The target is a DUF4326 domain-containing protein from Acaryochloris, possibly just one domain of it: MPTIHIANLRKSRQLQPGVRCDRGTPLGNPFHMFAESERDRCIAAFRVFLYEVAILGNEPSQDLIRRIAEQHKIMPSGSYKPFGRGAMMAALEALGQKSEVTLLGWCHPKPCHCDVIKAFLDWKCPTPQQQTLEVL

The starting design is a 94-residue minibinder: SESERLKAEFIEIFRRLERMRERARRRRSARRAERHYRVLMAAIERAWYSGDPGRQRLAVRRLRRLARVFERYYRDPRALDEGELRRMRRELRA

Folding the sequences together gives this model.
């Protein structure tokens, strides 16, 4: 199970090792946040999106993204490039195989879709040590 | 305040442009046009998310330019001003 950290791409002048979660990657957030008041809705929308793709097996199409955006009263990002379910799942699986990884985005320390990705991986890949302690 | 006016203008242009783009997507768009749109919009969104008022003013100016080109294109597919789009992309690298 990976130890997962989140960091901000803008805050460091040195090379930041980690996995980028910006809109140019399969782990990018397809939802636009115009103001701080939309942050919680954007995060909730991404949670639904991740569930639809990763759990229910749906293709991350423009139609799916638009439907979820409408349900949460937000807008899709204009710059988002669809990568397909295969690319998105491959990226999530690659994260799950690491012992330690940093998710890189533009929002930390404020909450964002990187927190949703972390929670998903923590749920799907619980550590054996944590499971053992909970039994005791 | 200027911050509130910038937000209102950005949202207005962005929503109008994206609605037109979605309608046009159902009619098939040229791949070149879509690529220009994504590259330029990514820079616009990045500048907007920076939170810096100077970068947000730049984002609004660039969004206005992008909208002028693409709203004409979405009304008439033969009206794509690719020269302006290439100039805008060169300015990103400056």
């Amino acid at each position: 199970m990976p130890t997962i950290h989140i960091a901000n791409l803008r805050k460091s002048r040195q090379l930041q090792p980690g996995v980028r979660c910006d809109r140019g990657t399969p782990l990018g957030n397809p939802f636009h946040m115009f103001a701080e008041s939309e942050r919680d809705r954007c995060i909730a929308a991404f949670r639904v999106f991740l569930y639809e793709v990763a759990i229910l097996g749906n293709e991350p199409s423009q139609d799916l993204i638009r439907r979820i955006a409408e349900q949460h009263k937000i807008m899709p990002s204009g710059s988002y490039k669809p990568f397909g379910r295969g690319a998105m799942m491959a990226a999530l699986e690659a994260l799950g195989q690491k012992s330690e990884v940093t998710l890189l985005g533009w929002c930390h320390p404020k909450p964002c879709h990187c927190d949703v990705i972390k929670a998903f991986l923590d749920w799907k890949c619980p550590t054996p040590q944590q499971q053992t302690l909970e039994v005791l | 305040s200027e911050s509130e006016r910038l937000k209102a203008e950005f949202i207005e242009i962005f929503r109008r442009l994206e609605r037109m783009r979605e309608r046009a997507r159902r009619r098939r768009s040229a791949r070149r046009a879509e690529r220009h749109y994504r590259v330029l919009m990514a820079a616009i969104e990045r500048a907007w998310y920076s939170g810096d008022p100077g970068r947000q003013r730049l984002a609004v100016r660039r969004l206005r330019r992008l909208a002028r080109v693409f709203e004409r294109y979405y009304r008439d597919p033969r009206a794509l001003d690719e020269g302006e789009l290439r100039r805008m992309r060169r300015e990103l690298r400056a």

The site is made mostly of target loops: Arg23, His32 to Phe34, and the stretch from Met75 to Lys81. The binder's first helix lies against target Phe34 and Met75 and reaches the helix carrying Asp63 and Arg66. Its second helix faces target Arg23, His32, Met33 and the loop around Gly78.

All structures and binding changes here are a model's predictions, not laboratory observations. Each trial makes swaps in the binder and is compared with the reference, the best design up to that point.

## Trial 1

Q: What does E18V+Y49F do to the starting design?

A: The pair is predicted to be harmful, and the model cannot place the variant with confidence. Binder Glu18 only grazes target Met75 and Gly78, whereas binder Tyr49 hydrogen-bonds to target Arg23, His32 and the Met33 backbone. Phenylalanine lacks the hydroxyl for such bonds, which may matter, but the two swaps cannot be judged separately.

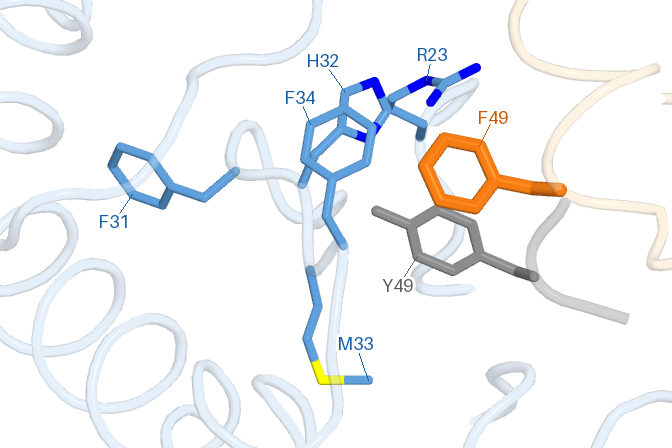
Y49F is shown near target Arg23, His32 and Met33, with the old side chain gray, the new one orange and target residues blue. In every panel, a dashed line is a polar contact in that particular model; the text counts only contacts that most of the models share.

## Trial 2

Q: How does E45Q fare in the second helix?

A: It scores far below the reference and has no reliable placement. Binder Glu45 forms a salt bridge with target Arg23, rests against His32, and hydrogen-bonds to Ser77, Ser79 and the Gly78 backbone. Glutamine is similar in size but neutral, so this network probably depends on the charged carboxylate.

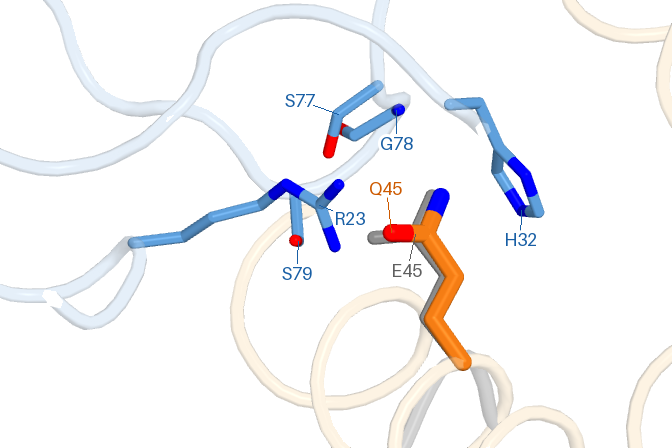
E45Q is laid onto the earlier pose, beside target Arg23, His32 and Ser77 to Ser79.

## Trial 3

Q: What follows from R27G+Y49R?

A: The modelled interaction gets much stronger, and this variant becomes the reference. Binder position 27, in a loop, makes no lasting target contact before or after. Arg49 still touches target His32, but gives up the tyrosine's hydrogen bonds and sits near the positive target Arg23.

Contacts also shift along the first helix. Binder Lys7 gains contact with target Phe34 and a salt bridge to target Glu38, and binder Ile11 reaches target Met75. Meanwhile, binder Phe14 leaves target His32 and Phe34, and binder Arg21 loses its bond to the target Gly78 backbone. The gain may come from this reseating, but neither swap alone can be credited.

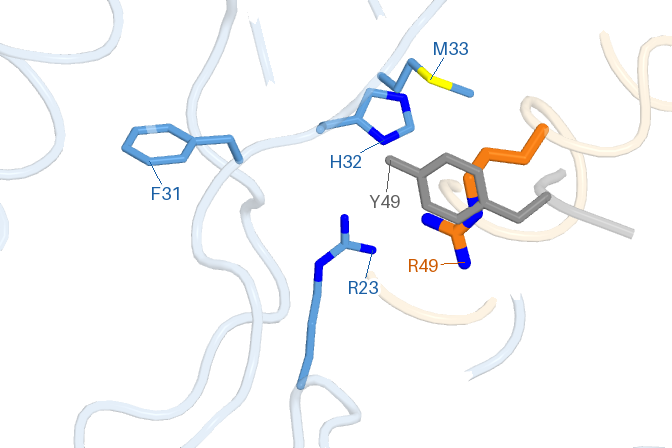
Y49R is shown with target Arg23, Phe31, His32 and Met33.

## Trial 4

Q: With binder Arg21 no longer holding the target, what does R21L do?

A: Predicted affinity is far lower, and the binder's position becomes uncertain. Arg21 has no persistent target contact in the reference, so the contacts do not explain this. Trading a charged side chain for a greasy one may affect the binder's own first helix.

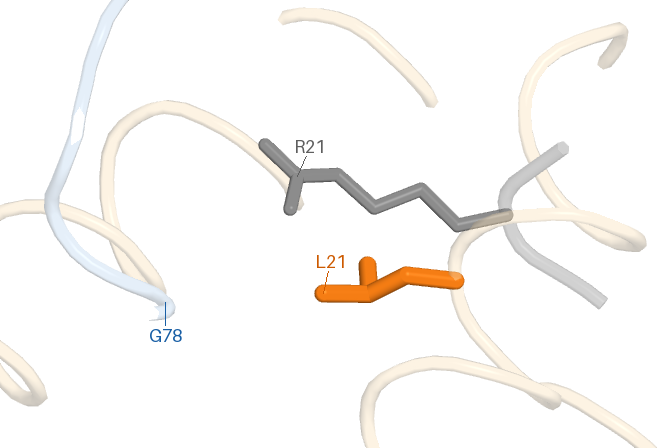
R21L is shown near target Gly78.

## Trial 5

Q: How does F14Y+E45D compare with the reference?

A: It ranks far lower, with no trustworthy docking. Binder Phe14 lies against target Met75, Pro76 and Gly78, and tyrosine adds a polar hydroxyl to that largely nonpolar contact. Aspartate keeps the charge of binder Glu45 but has less reach toward target Arg23 and the serines. Either swap could be responsible.

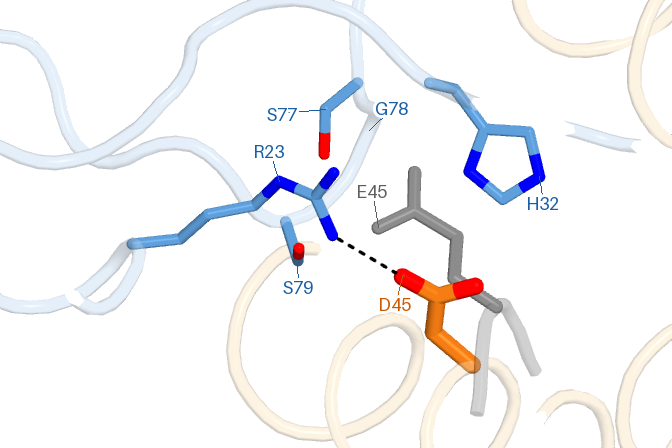
E45D is shown with target Arg23, His32 and Ser77 to Ser79.

## Trial 6

Q: What happens with F14V, a smaller hydrophobic side chain?

A: The swap is predicted to be very harmful. The binder adopts a different pose, in which Val14 touches target Tyr51 instead of Met75, Pro76 and Gly78. Valine is probably too small to cover the surface that the phenylalanine ring does.

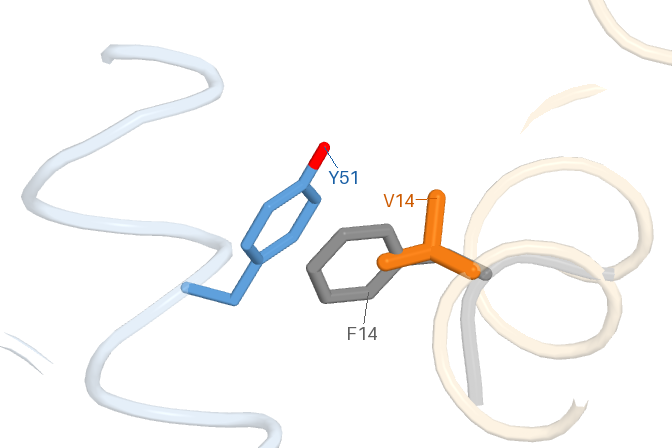
F14V is shown near target Tyr51, with the old binder laid onto the new pose.

## Trial 7

Q: What is the effect of E18Q in the first helix?

A: The modelled interaction gets much weaker, and no dependable pose emerges. Binder Glu18 merely brushes target Gln62, too little contact to account for the result. Its charge may help stabilize the arginine-rich binder, though that is a guess.

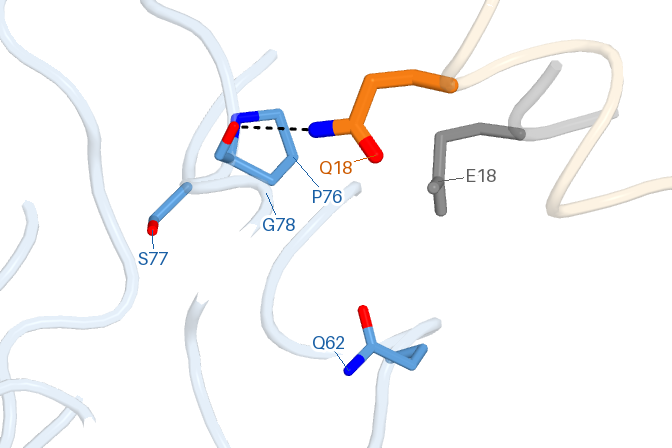
E18Q is shown with target Gln62 and Pro76 to Gly78.

## Trial 8

Q: Where does K7G+A42Q rank?

A: It ranks far lower, and the binder settles in another pose. Gly7 loses the contact with target Phe34 and the salt bridge to target Glu38 that Lys7 makes, and glycine also tends to loosen helices. Binder position 42 goes from skimming target Ser79 to skimming Trp123. Lost contacts at 7 and crowding at 42 are both plausible causes.

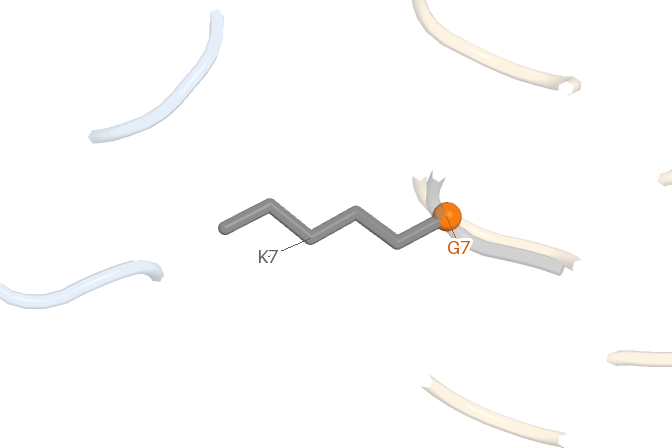
K7G is shown with the old binder laid onto the new pose and no target residue close enough to draw.

## Trial 9

Q: What does F10M do beside target Phe34?

A: Predicted affinity falls far below that of the reference, and the model is unsure where the binder sits. Binder Phe10 meets target Phe34 as one aromatic side chain against another. Methionine is hydrophobic but flexible and has no flat face, which suggests that the ring matters.

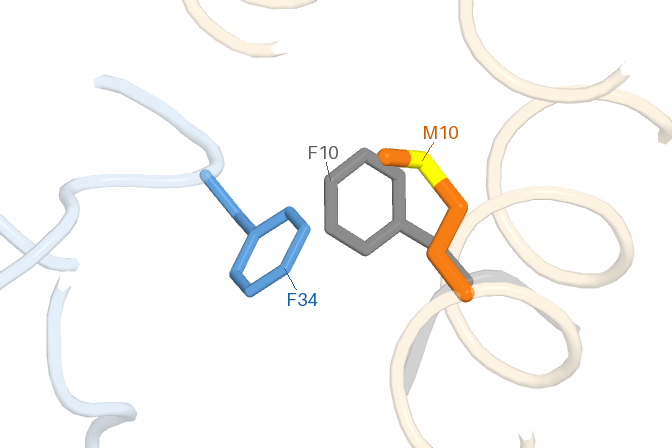
F10M is laid onto the earlier pose, beside target Phe34.

## Trial 10

Q: How does R38K+E45A turn out?

A: It scores far below the reference, without a credible pose. Binder Arg38 lies along target Ser79 and Lys81, and lysine keeps its charge in a different shape. Alanine at 45 can form neither the salt bridge to target Arg23 nor the side-chain hydrogen bonds. Given trial 2, that loss could suffice, so little is learned about R38K.

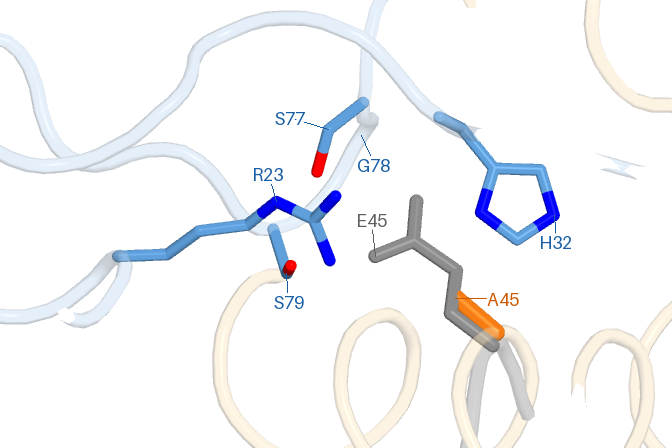
E45A is laid onto the earlier pose, beside target Arg23, His32 and Ser77 to Ser79.

## Trial 11

Q: What comes of I11F+R38Q?

A: Together they are predicted to be strongly harmful, leaving the placement unresolved. Binder Ile11 touches both target Phe34 and Met75, where a bulkier ring may not fit. Glutamine at 38 removes a positive charge near target Lys81, but also shortens the side chain lying along that loop. Their separate effects are unknown.

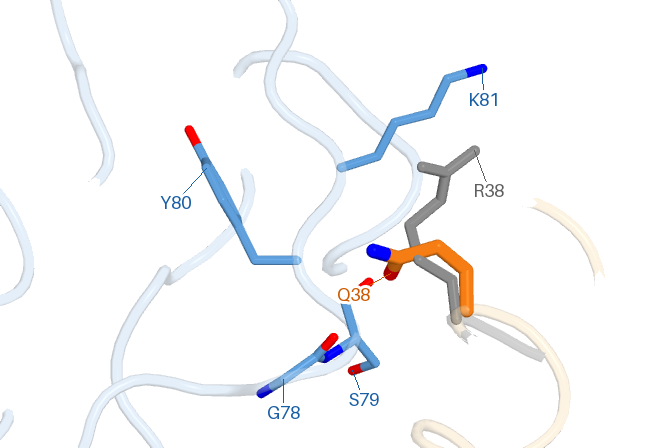
R38Q is laid onto the earlier pose, beside target Gly78 to Lys81.

## Trial 12

Q: What does L92A do in the binder's fourth helix?

A: It scores above the reference and is carried forward. Neither leucine nor alanine here keeps any contact with the target, so the interface offers no explanation. Any benefit is presumably indirect, through the binder's own structure.

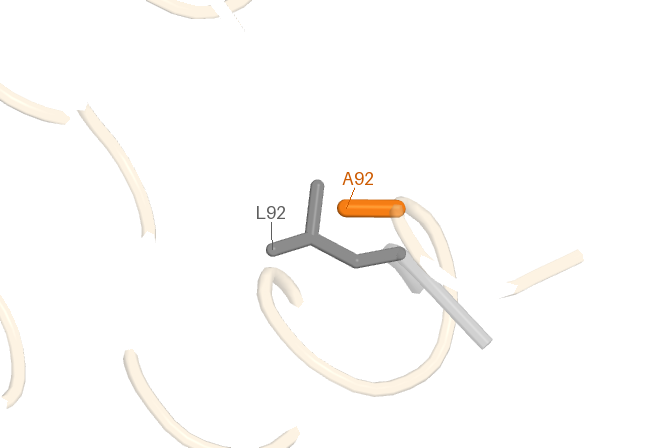
L92A is shown with no target residue close enough to draw.

## Trial 13

Q: How does F10Y fare next to target Phe34?

A: The swap is predicted to be helpful and joins the reference. Binder Tyr10 rests against target Phe34 just as Phe10 does. Taken with the methionine result, this suggests a preference for an aromatic ring. The hydroxyl makes no identified hydrogen bond to the target, so its advantage is unexplained.

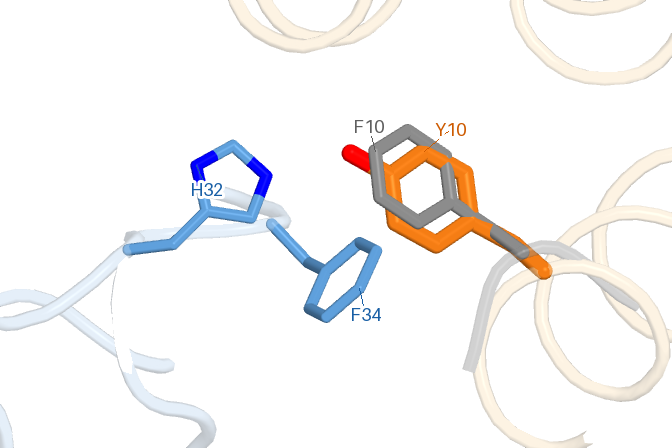
F10Y is shown with target His32 and Phe34.

## Trial 14

Q: What happens when E45K reverses a charge?

A: The modelled interaction becomes far weaker, and the docking is unreliable. Lysine would put a positive charge where binder Glu45 pairs with target Arg23. It also cannot accept hydrogen bonds from the target's serine loop, so it probably suits neither partner.

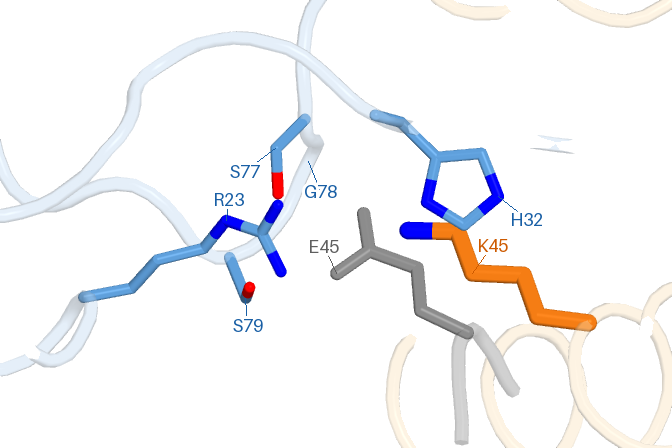
E45K is shown with target Arg23, His32 and Ser77 to Ser79.

## Trial 15

Q: What does E45D do on its own?

A: It ranks far lower, and the model finds no convincing arrangement. Aspartate is still negative but is one carbon shorter, and likely cannot span target Arg23 and the Ser77 to Ser79 loop as binder Glu45 does. This swap could therefore account for trial 5, leaving the effect of F14Y open.

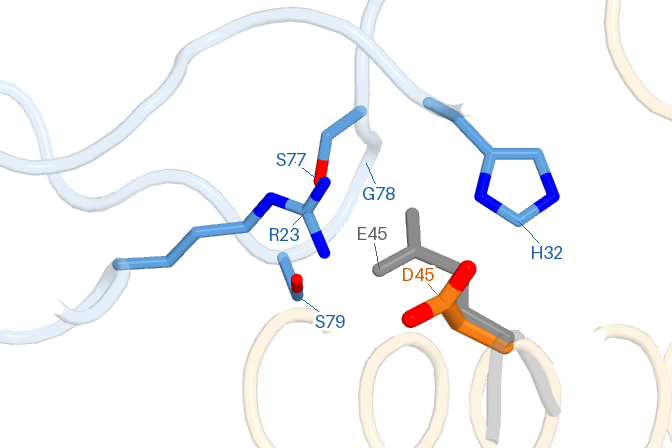
E45D is laid onto the earlier pose, beside target Arg23, His32 and Ser77 to Ser79.

## Trial 16

Q: How does R38E+R49K compare, with both arginines near positive target residues?

A: Predicted affinity is much lower. Binder Glu38 still touches target Lys81, but loses Ser79 and forms no salt bridge. Binder Lys49 is clear of target Arg23 and keeps His32, but loses the Met33 contact that Arg49 has in this reference. The lost packing may outweigh any relief from repulsion, though the blame cannot be divided.

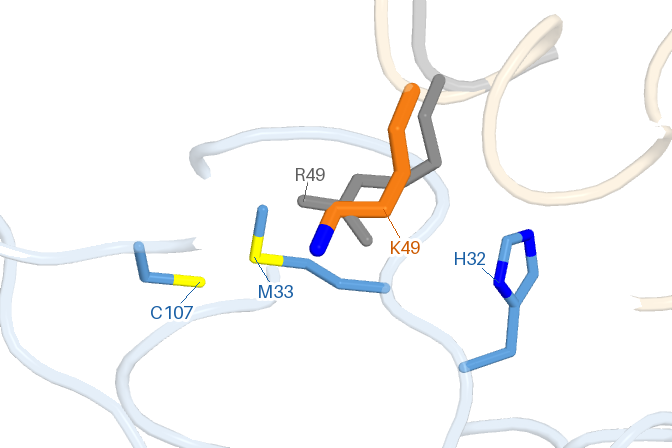
R49K is shown with target His32, Met33 and Cys107.

## Trial 17

Q: What is the result of E22Y+R38N?

A: The pair scores far below the reference and cannot be placed with any certainty. Binder Glu22 sits near the negative target Asp63 but forms a salt bridge with target Arg66, which tyrosine cannot do. Asparagine at binder position 38 may be too short to lie along target Ser79 and Lys81. Either loss could contribute.

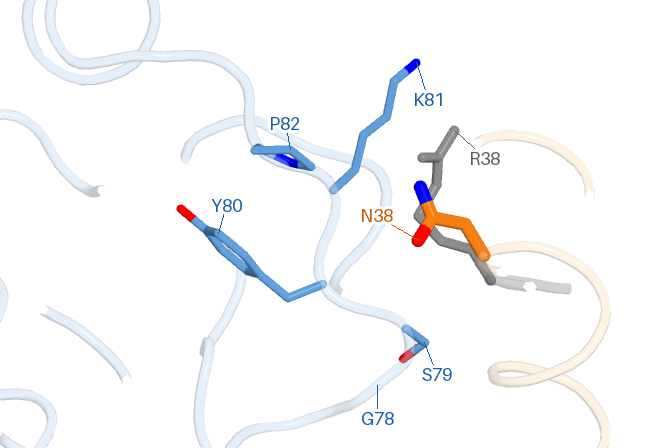
R38N is shown with target Gly78 to Pro82.

## What this target wants

The best design is the reference from trial 13, carrying F10Y+R27G+Y49R+L92A. It ranks far higher than the start and has a confidently predicted interface.

Its sequence is: SESERLKAEYIEIFRRLERMRERARRGRSARRAERHYRVLMAAIERAWRSGDPGRQRLAVRRLRRLARVFERYYRDPRALDEGELRRMRREARA

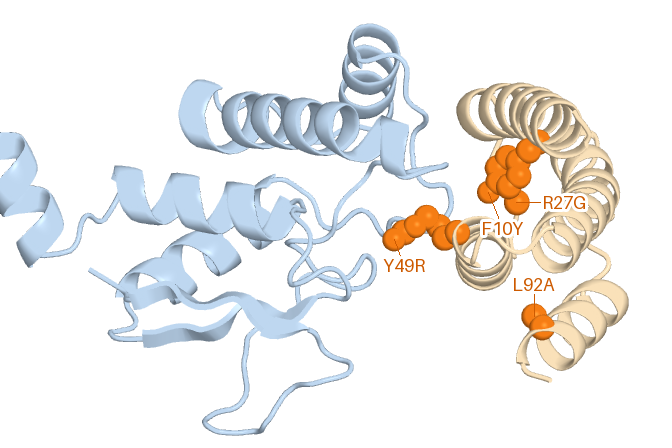
The final complex is shown with the target pale blue, the binder pale orange and the side chains that differ from the start as orange spheres.

Most clearly, the predictions favor glutamate at binder position 45, with the charge and length to link target Arg23 to the Ser77 to Ser79 loop. Glutamine, aspartate and lysine each rank far lower.

On the first helix, they favor a ring at position 10 against target Phe34, with tyrosine ahead of phenylalanine, and a large hydrophobic side chain such as Phe14 against target Met75, Pro76 and Gly78. Binder Ile11 and Arg15 add to this packing, while binder Lys7 and Glu22 form salt bridges to target Glu38 and Arg66.

On the second helix, the favored design has long side chains, Arg38 and Arg49, along the target loops despite nearby positive charges. Support for these, as for Lys7, Ile11 and Glu22, comes only from paired swaps. Binder Tyr37 and Met41 cover target Gly78, and binder Trp48 touches target Phe34 and hydrogen-bonds to its backbone, but none of these is varied.

The predictions argue against replacing binder Glu45, shrinking Phe14 or removing the ring at position 10. They also warn against assuming that a residue with little target contact is free to change, since neutral replacements for binder Glu18 and Arg21 both rank far lower.